Client: The target is a four-helix bundle protein from Leptospira santarosai, possibly a single domain of it. Its site mixes greasy side chains with charged ones. How does a binder cover the first kind without stranding the second away from water?

Target: MAAFRNIDDFDVFKRAYGLSLKIHKLSLEFPKFEQSDLGNQLRRSSKSVCSNFAEGFAKQSFSAKEFRKYLIIGLGSSDESILWLRYCKDLGYLSE

Starting minibinder, 87 residues: FKRRADRFDRLLKRLARLYRKDKRKHDDDDDDNDDDDKELEYDDPLVKALLEAIEGMSDDSSPEEWKKAAKDFLEFLAMRIEYVLDR

Predicted starting complex, target first:
């Protein structure tokens, strides 16, 4: 009950999660050949921001150093998501 | 909405105030920035300050302090993506 309740109390986590769902739904409109390529990459990286935070949060009782490690992995996923979104916009898959 | 980009700008100002309050006057060399995320380095002053706040919260730090820094970091990561998505 303890650790998972604390993460669910975070409005920020709920917003990050909702964003990953929004991106997932938007990516389903991409061309079929992108579903196993750019769409898959964007879906994976954008959800990894949330999953790495949850993983680090679950380990917070052991070490803040471990938590930080997962947050840094999430930073990389965030950077990757931004790159894929720019590709999607430049290729015309996302409305402006 | 174009207004969603304004939320990211407000987030950046809030986080800079919270984590980087002692040196904002010496950035004469980056009068250009806001081409925005032209690169995503860990040397970005705000990213570095957020990471240092989390790293400085060792096992001796209060749970509330490191939870707050971690939440701010997550908000930063998510809203960067949202900013790009909504532009």
């Amino acid at each position: 009950m303890a650790a998972f309740r604390n993460i669910d109390d975070f409005d920020v986590f709920k917003r990050a999660y909702g964003l990953s769902l929004k991106i997932h739904k938007l990516s389903l409109e991409f061309p079929k050949f992108e579903q196993s390529d750019l769409g898959n990459q964007l879906r994976r990286s954008s959800k990894s921001v949330c999953s790495n935070f949850a993983e680090g949060f679950a380990k917070q009782s052991f070490s803040a150093k471990e938590f930080r490690k997962y947050l840094i992995i999430g930073l990389g996923s965030s950077d990757e998501s931004i790159l894929w979104l720019r590709y999607c916009k430049d290729l015309g898959y996302l409305s402006e | 909405f174009k207004r969603r980009a304004d939320r990211f700008d407000r987030l950046l100002k809030r986080l800079a105030r919270l984590y980087r309050k002692d040196k904002r006057k010496h950035d004469d060399d980056d009068d250009d920035n806001d081409d925005d995320d032209k690169e995503l380095e860990y040397d970005d002053p705000l990213v570095k300050a957020l990471l240092e706040a989390i790293e400085g919260m060792s096992d001796d730090s209060s749970p509330e302090e490191w939870k707050k820094a971690a939440k701010d970091f997550l908000e930063f990561l998510a809203m960067r993506i949202e900013y790009v998505l909504d532009r």

Consultant: The binder starts with its fourth helix along a hydrophobic stretch that includes target F53, L71 and L75, and its third helix alongside. All structures and binding effects here are computed, not measured.

Client: Taking the start as the working design, what is the verdict on binder changes L40D+L77F?

Consultant: Looser, by prediction. Binder L40 rests against target D79, whereas aspartate makes no lasting contact, perhaps repelled by the like charge. F77 reaches target A16 but gives up G74, L75 and a backbone hydrogen bond to S78. The binder shifts, and either change could be responsible.

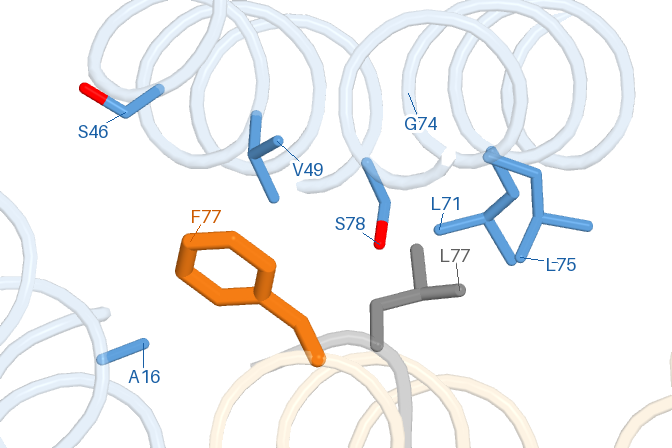
L77F near target A16, V49 and S78, with the old side chain gray, the new one orange and target residues blue. Dashes in these pictures mark polar contacts in a single prediction; the text goes by what most predictions agree on, which may be fewer bonds.

Client: Tighter or looser after V47R+M57L?

Consultant: Predicted tighter. Like valine, R47 lies against target L75, but its charged tip adds a salt bridge to D79. Binder M57 only grazes target A64, while L57 forms a backbone hydrogen bond with R68. Both may help, and this candidate becomes the working design.

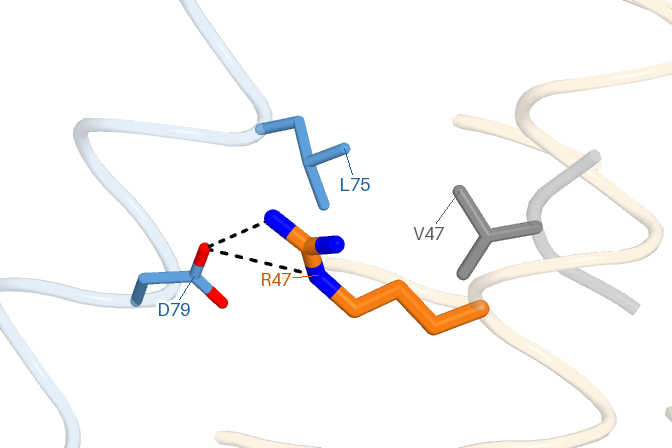
V47R with target L75 and D79.

Client: Does E82D+R87V undermine what the working design does well?

Consultant: Yes, severely, in the prediction. Beforehand, binder E82 leans on target L19, and R87 has a backbone hydrogen bond with K89. Aspartate shortens the reach and valine removes a charge, but no reliable bound arrangement emerges to show which matters.

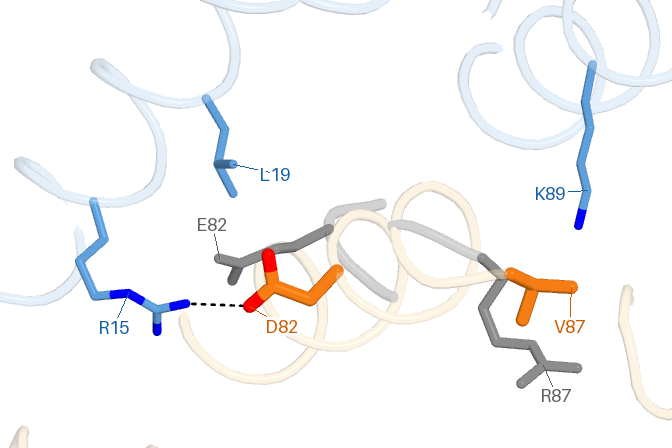
E82D+R87V with target R15, L19 and K89.

Client: Does I54L+K67P make the binder stickier?

Consultant: No, far less sticky, as modelled. Binder I54 sits against target R68 and I72, and K67 against F4. Proline may disrupt the fourth helix, though leucine also reshapes a contact. The candidate's placement is too uncertain to say more.

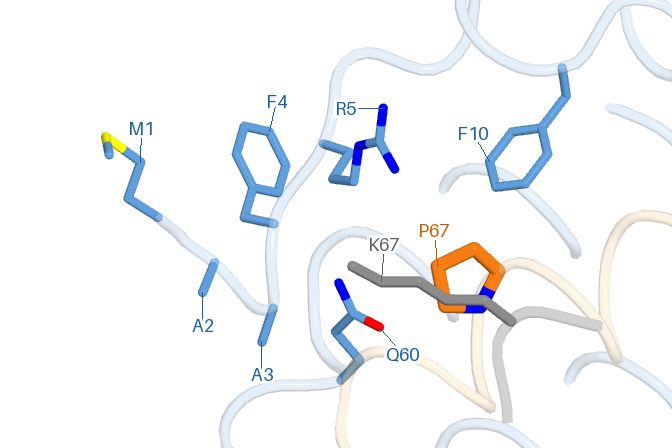
K67P with target F4, F10 and Q60.

Client: Your verdict on D59S+R80E?

Consultant: Predicted much looser. Binder D59 hydrogen-bonds to the backbone of target A64, while R80 bonds to S78, pairs with D79 and touches I82. Glutamate would put like charges together, a plausible cause, but serine changes too and there is no trustworthy complex to inspect.

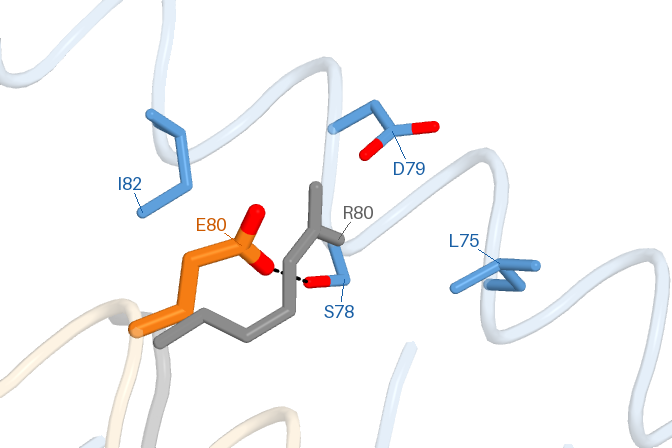
R80E with target S78, D79 and I82.

Client: Is binding tighter or looser with W66V+L77F?

Consultant: Tighter, the predictions say. Binder W66 spreads over target A64, F67 and R68; valine keeps only F67. Nearby, binder D59 gains hydrogen bonds to target S63 and the K65 backbone, so removing bulk may let that loop settle. F77 again trades target G74 and L75 for A16, keeping V49 and S78. Having appeared in both a loss and a gain, it cannot take the credit alone. Both changes join the working design.

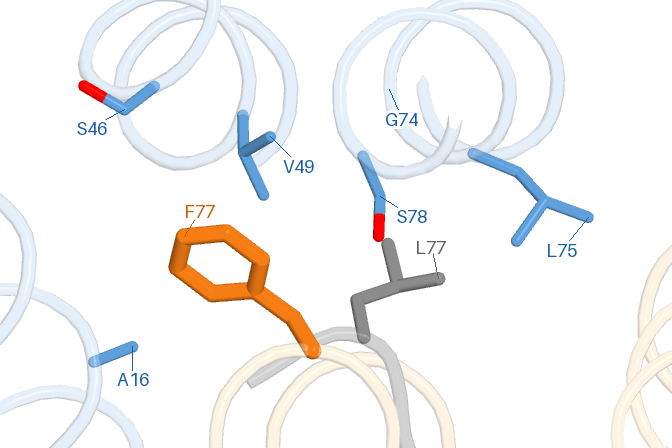
L77F with target A16, V49 and S78.

Client: Does L50I+I81W undercut the working design?

Consultant: Yes, binding is predicted to weaken. Either residue at binder position 50 only brushes target L75. I81 meets target L19, I23 and L85; tryptophan keeps those, extends toward S46 and V49, and hydrogen-bonds to S81. However, binder F77 loses target S78 and binder L85 loses L26, suggesting that the big ring displaces its neighbors.

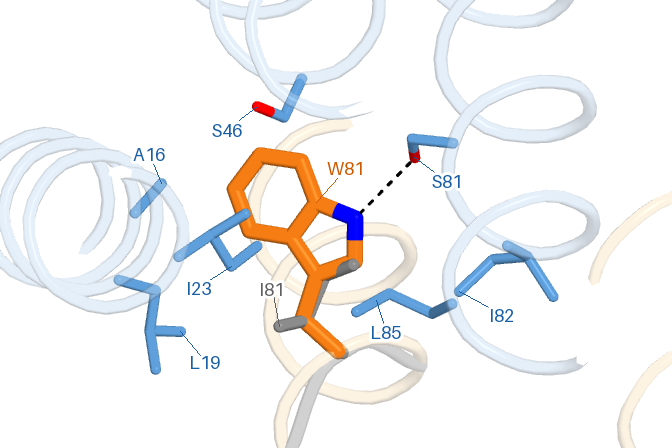
I81W with target L19, I23, S81 and L85.

Client: Is it stickier with I54A+A78Y?

Consultant: No, it is expected to be much less sticky. Binder I54 spans target R68, L71 and I72, but alanine reaches only L71. Y78 adds target L19 to alanine's contact with R15, while binder E82 loses L19 and its salt bridge to R15. Lost packing and crowding could both contribute.

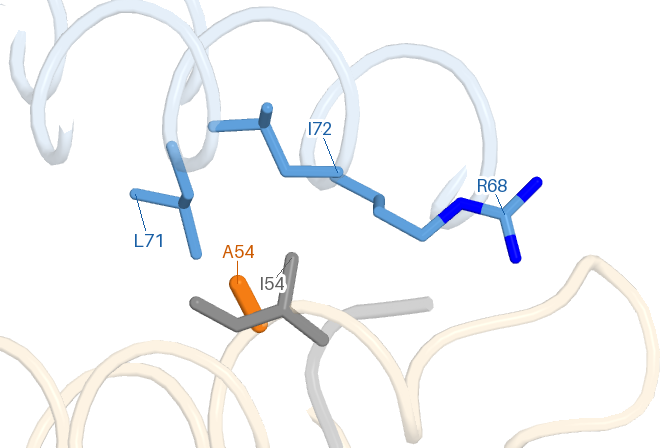
I54A with target R68, L71 and I72.

Client: Tighter, looser or the same for K71E+I81V?

Consultant: About the same, as computed. Binder K71 hardly meets target V12, while glutamate lies against V12 and F10. V81 retains isoleucine's partners, target L19, I23 and L85, so a smaller branched side chain appears sufficient. Neither change is kept.

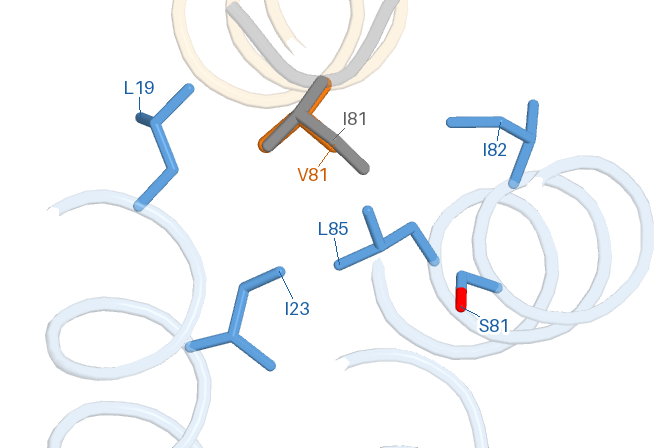
I81V with target L19, I23 and L85.

Client: Does K71L+R80Y tighten or loosen binding?

Consultant: It loosens predicted binding. Leucine at binder position 71 swaps lysine's glancing contact with target V12 for F10. Y80 keeps target I82 but loses arginine's bonds to S78 and D79. A neutral ring probably cannot replace that charge pairing.

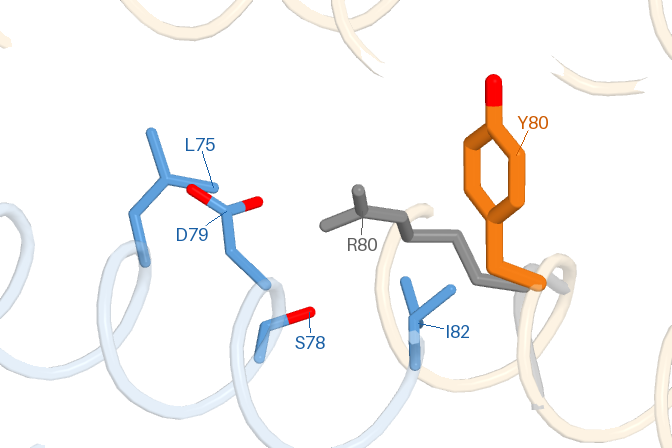
R80Y with target S78, D79 and I82.

Client: Does E39L+R47A undermine the working design?

Consultant: Yes, according to the model. Binder position 39 has no persistent target contact with either residue. A47 loses arginine's hold on target L75 and D79, and binder L51 slips off L75 too. That makes R47A the likelier cause.

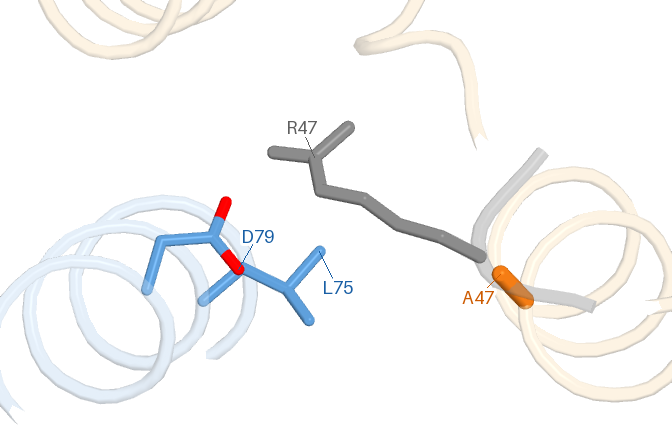
R47A with target L75 and D79.

Client: Any stickier after K67R+R80A?

Consultant: No, less sticky by prediction. Binder position 67 stays positive and moves from target F4 to F10. A80 touches target I82 but cannot bond to S78 or D79. Glutamate, tyrosine and alanine at position 80 all accompany losses, which points to arginine's value, although each comes with another change.

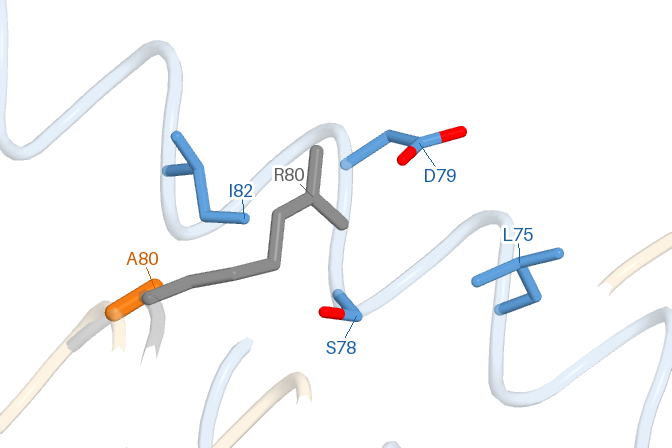
R80A with target S78, D79 and I82.

Client: What is the verdict on F73V+A78L?

Consultant: Modelled as looser. Binder F73 bridges target V49, F53, L71, G74 and L75, whereas valine retains only L71. L78 extends from target R15 to A16 and L19, but that apparently does not compensate for removing a ring from the hydrophobic center.

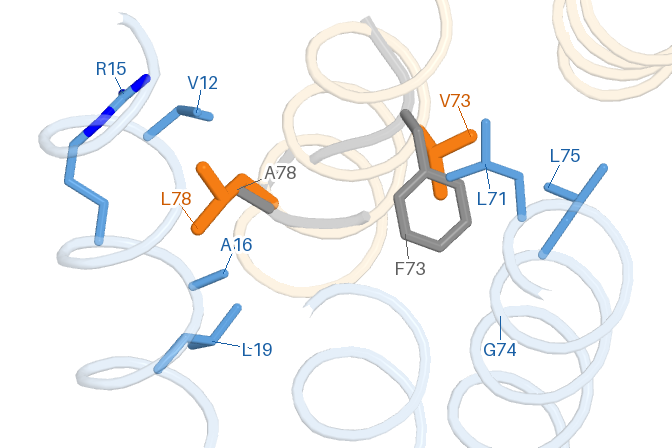
F73V+A78L with target R15, A16, L19, L71 and L75.

Client: Tighter or looser with L57K+F76A?

Consultant: Far looser, in the prediction. Binder L57 lies against target R68 with a backbone hydrogen bond, and F76 covers L75. Neither replacement holds a contact. The binder shifts, and its D59 loses target S63 and A64. Lysine may be unwelcome near positive R68, while alanine is probably too short for L75.

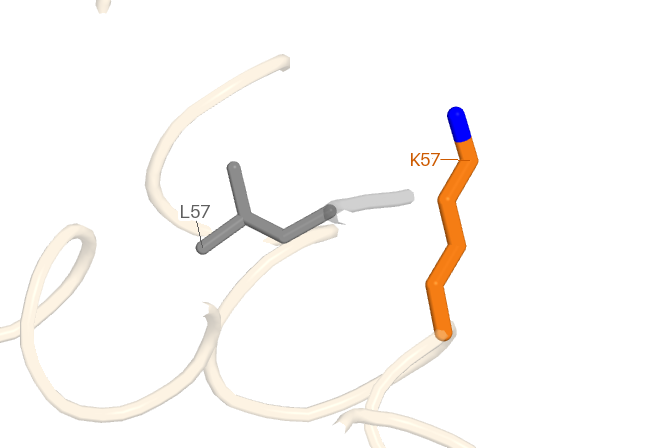
L57K, with the old binder overlaid on the new pose and no target residue near enough to draw.

Client: Does E55W+F76N undermine the existing interface?

Consultant: Yes, predicted binding falls. Binder E55 only skims target R68 and I72; tryptophan presses on both and makes a backbone hydrogen bond with R68. But polar N76 leaves target L75, and binder R80 loses its bond to S78. Both replacements of F76 lose L75, suggesting that the ring matters.

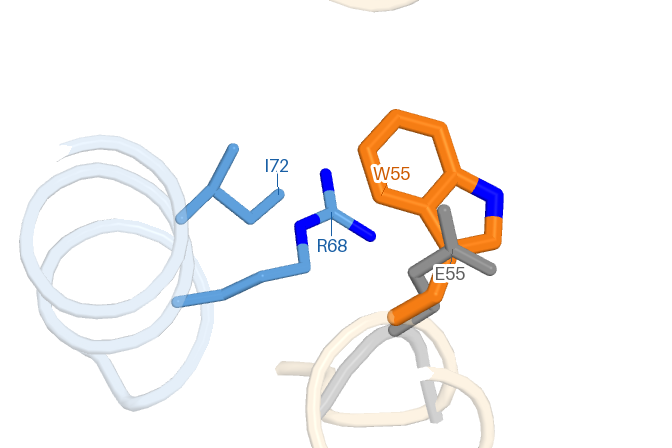
E55W with target R68 and I72.

Client: Does E41K+L51I make it stickier?

Consultant: No, less sticky, as computed. Binder E41 has no stable partner, while lysine comes up against target R86, positive beside positive. I51 touches target L75 just as leucine does. Repulsion is the more evident explanation, though the altered branching could count too.

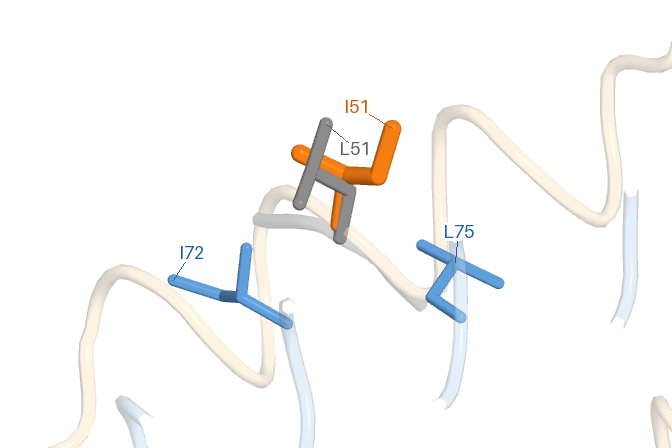
L51I with target I72 and L75.

Client: Which design comes out best overall?

Consultant: The one carrying V47R+M57L+W66V+L77F, predicted to bind far better than the start, with a confidently modelled interface.

Final design: FKRRADRFDRLLKRLARLYRKDKRKHDDDDDDNDDDDKELEYDDPLRKALLEAIEGLSDDSSPEEVKKAAKDFLEFFAMRIEYVLDR

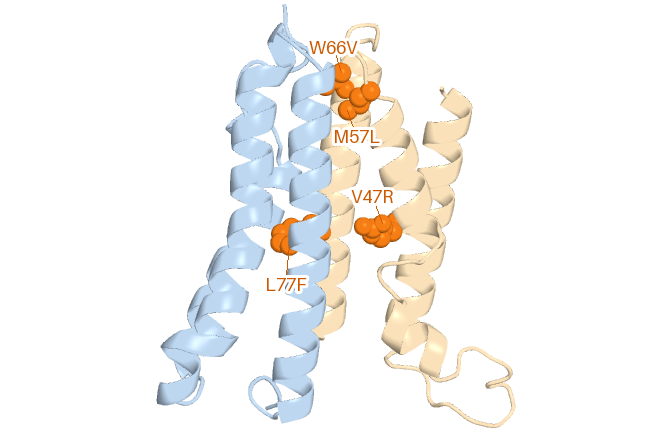
The final complex, with the target pale blue, the binder pale orange and side chains that differ from the start as orange spheres.

Client: So what does this target want from a binder?

Consultant: The predictions favor a hydrophobic center with matched charges beside it, though paired changes leave individual roles inferred. Binder F73 spans the patch around target F53 and L71, supported by A70, L74 and F77. Binder L51 and F76 cover target L75, and I54 reaches L71 and I72. Arginines at binder positions 47 and 80 pair with target D79, and binder E82 pairs with R15.

At one end, the favored design has leucine at binder position 57 and a compact valine at 66, with D59 hydrogen-bonding around target S63. Toward the other, isoleucine or valine at binder position 81 suits target L19, I23 and L85.

The predictions argue against shrinking binder residues 54, 73 or 76, removing either arginine, putting proline in the fourth helix, or placing like charges near target D79 or R86. Extra bulk at binder positions 78 or 81 adds contacts without a predicted gain.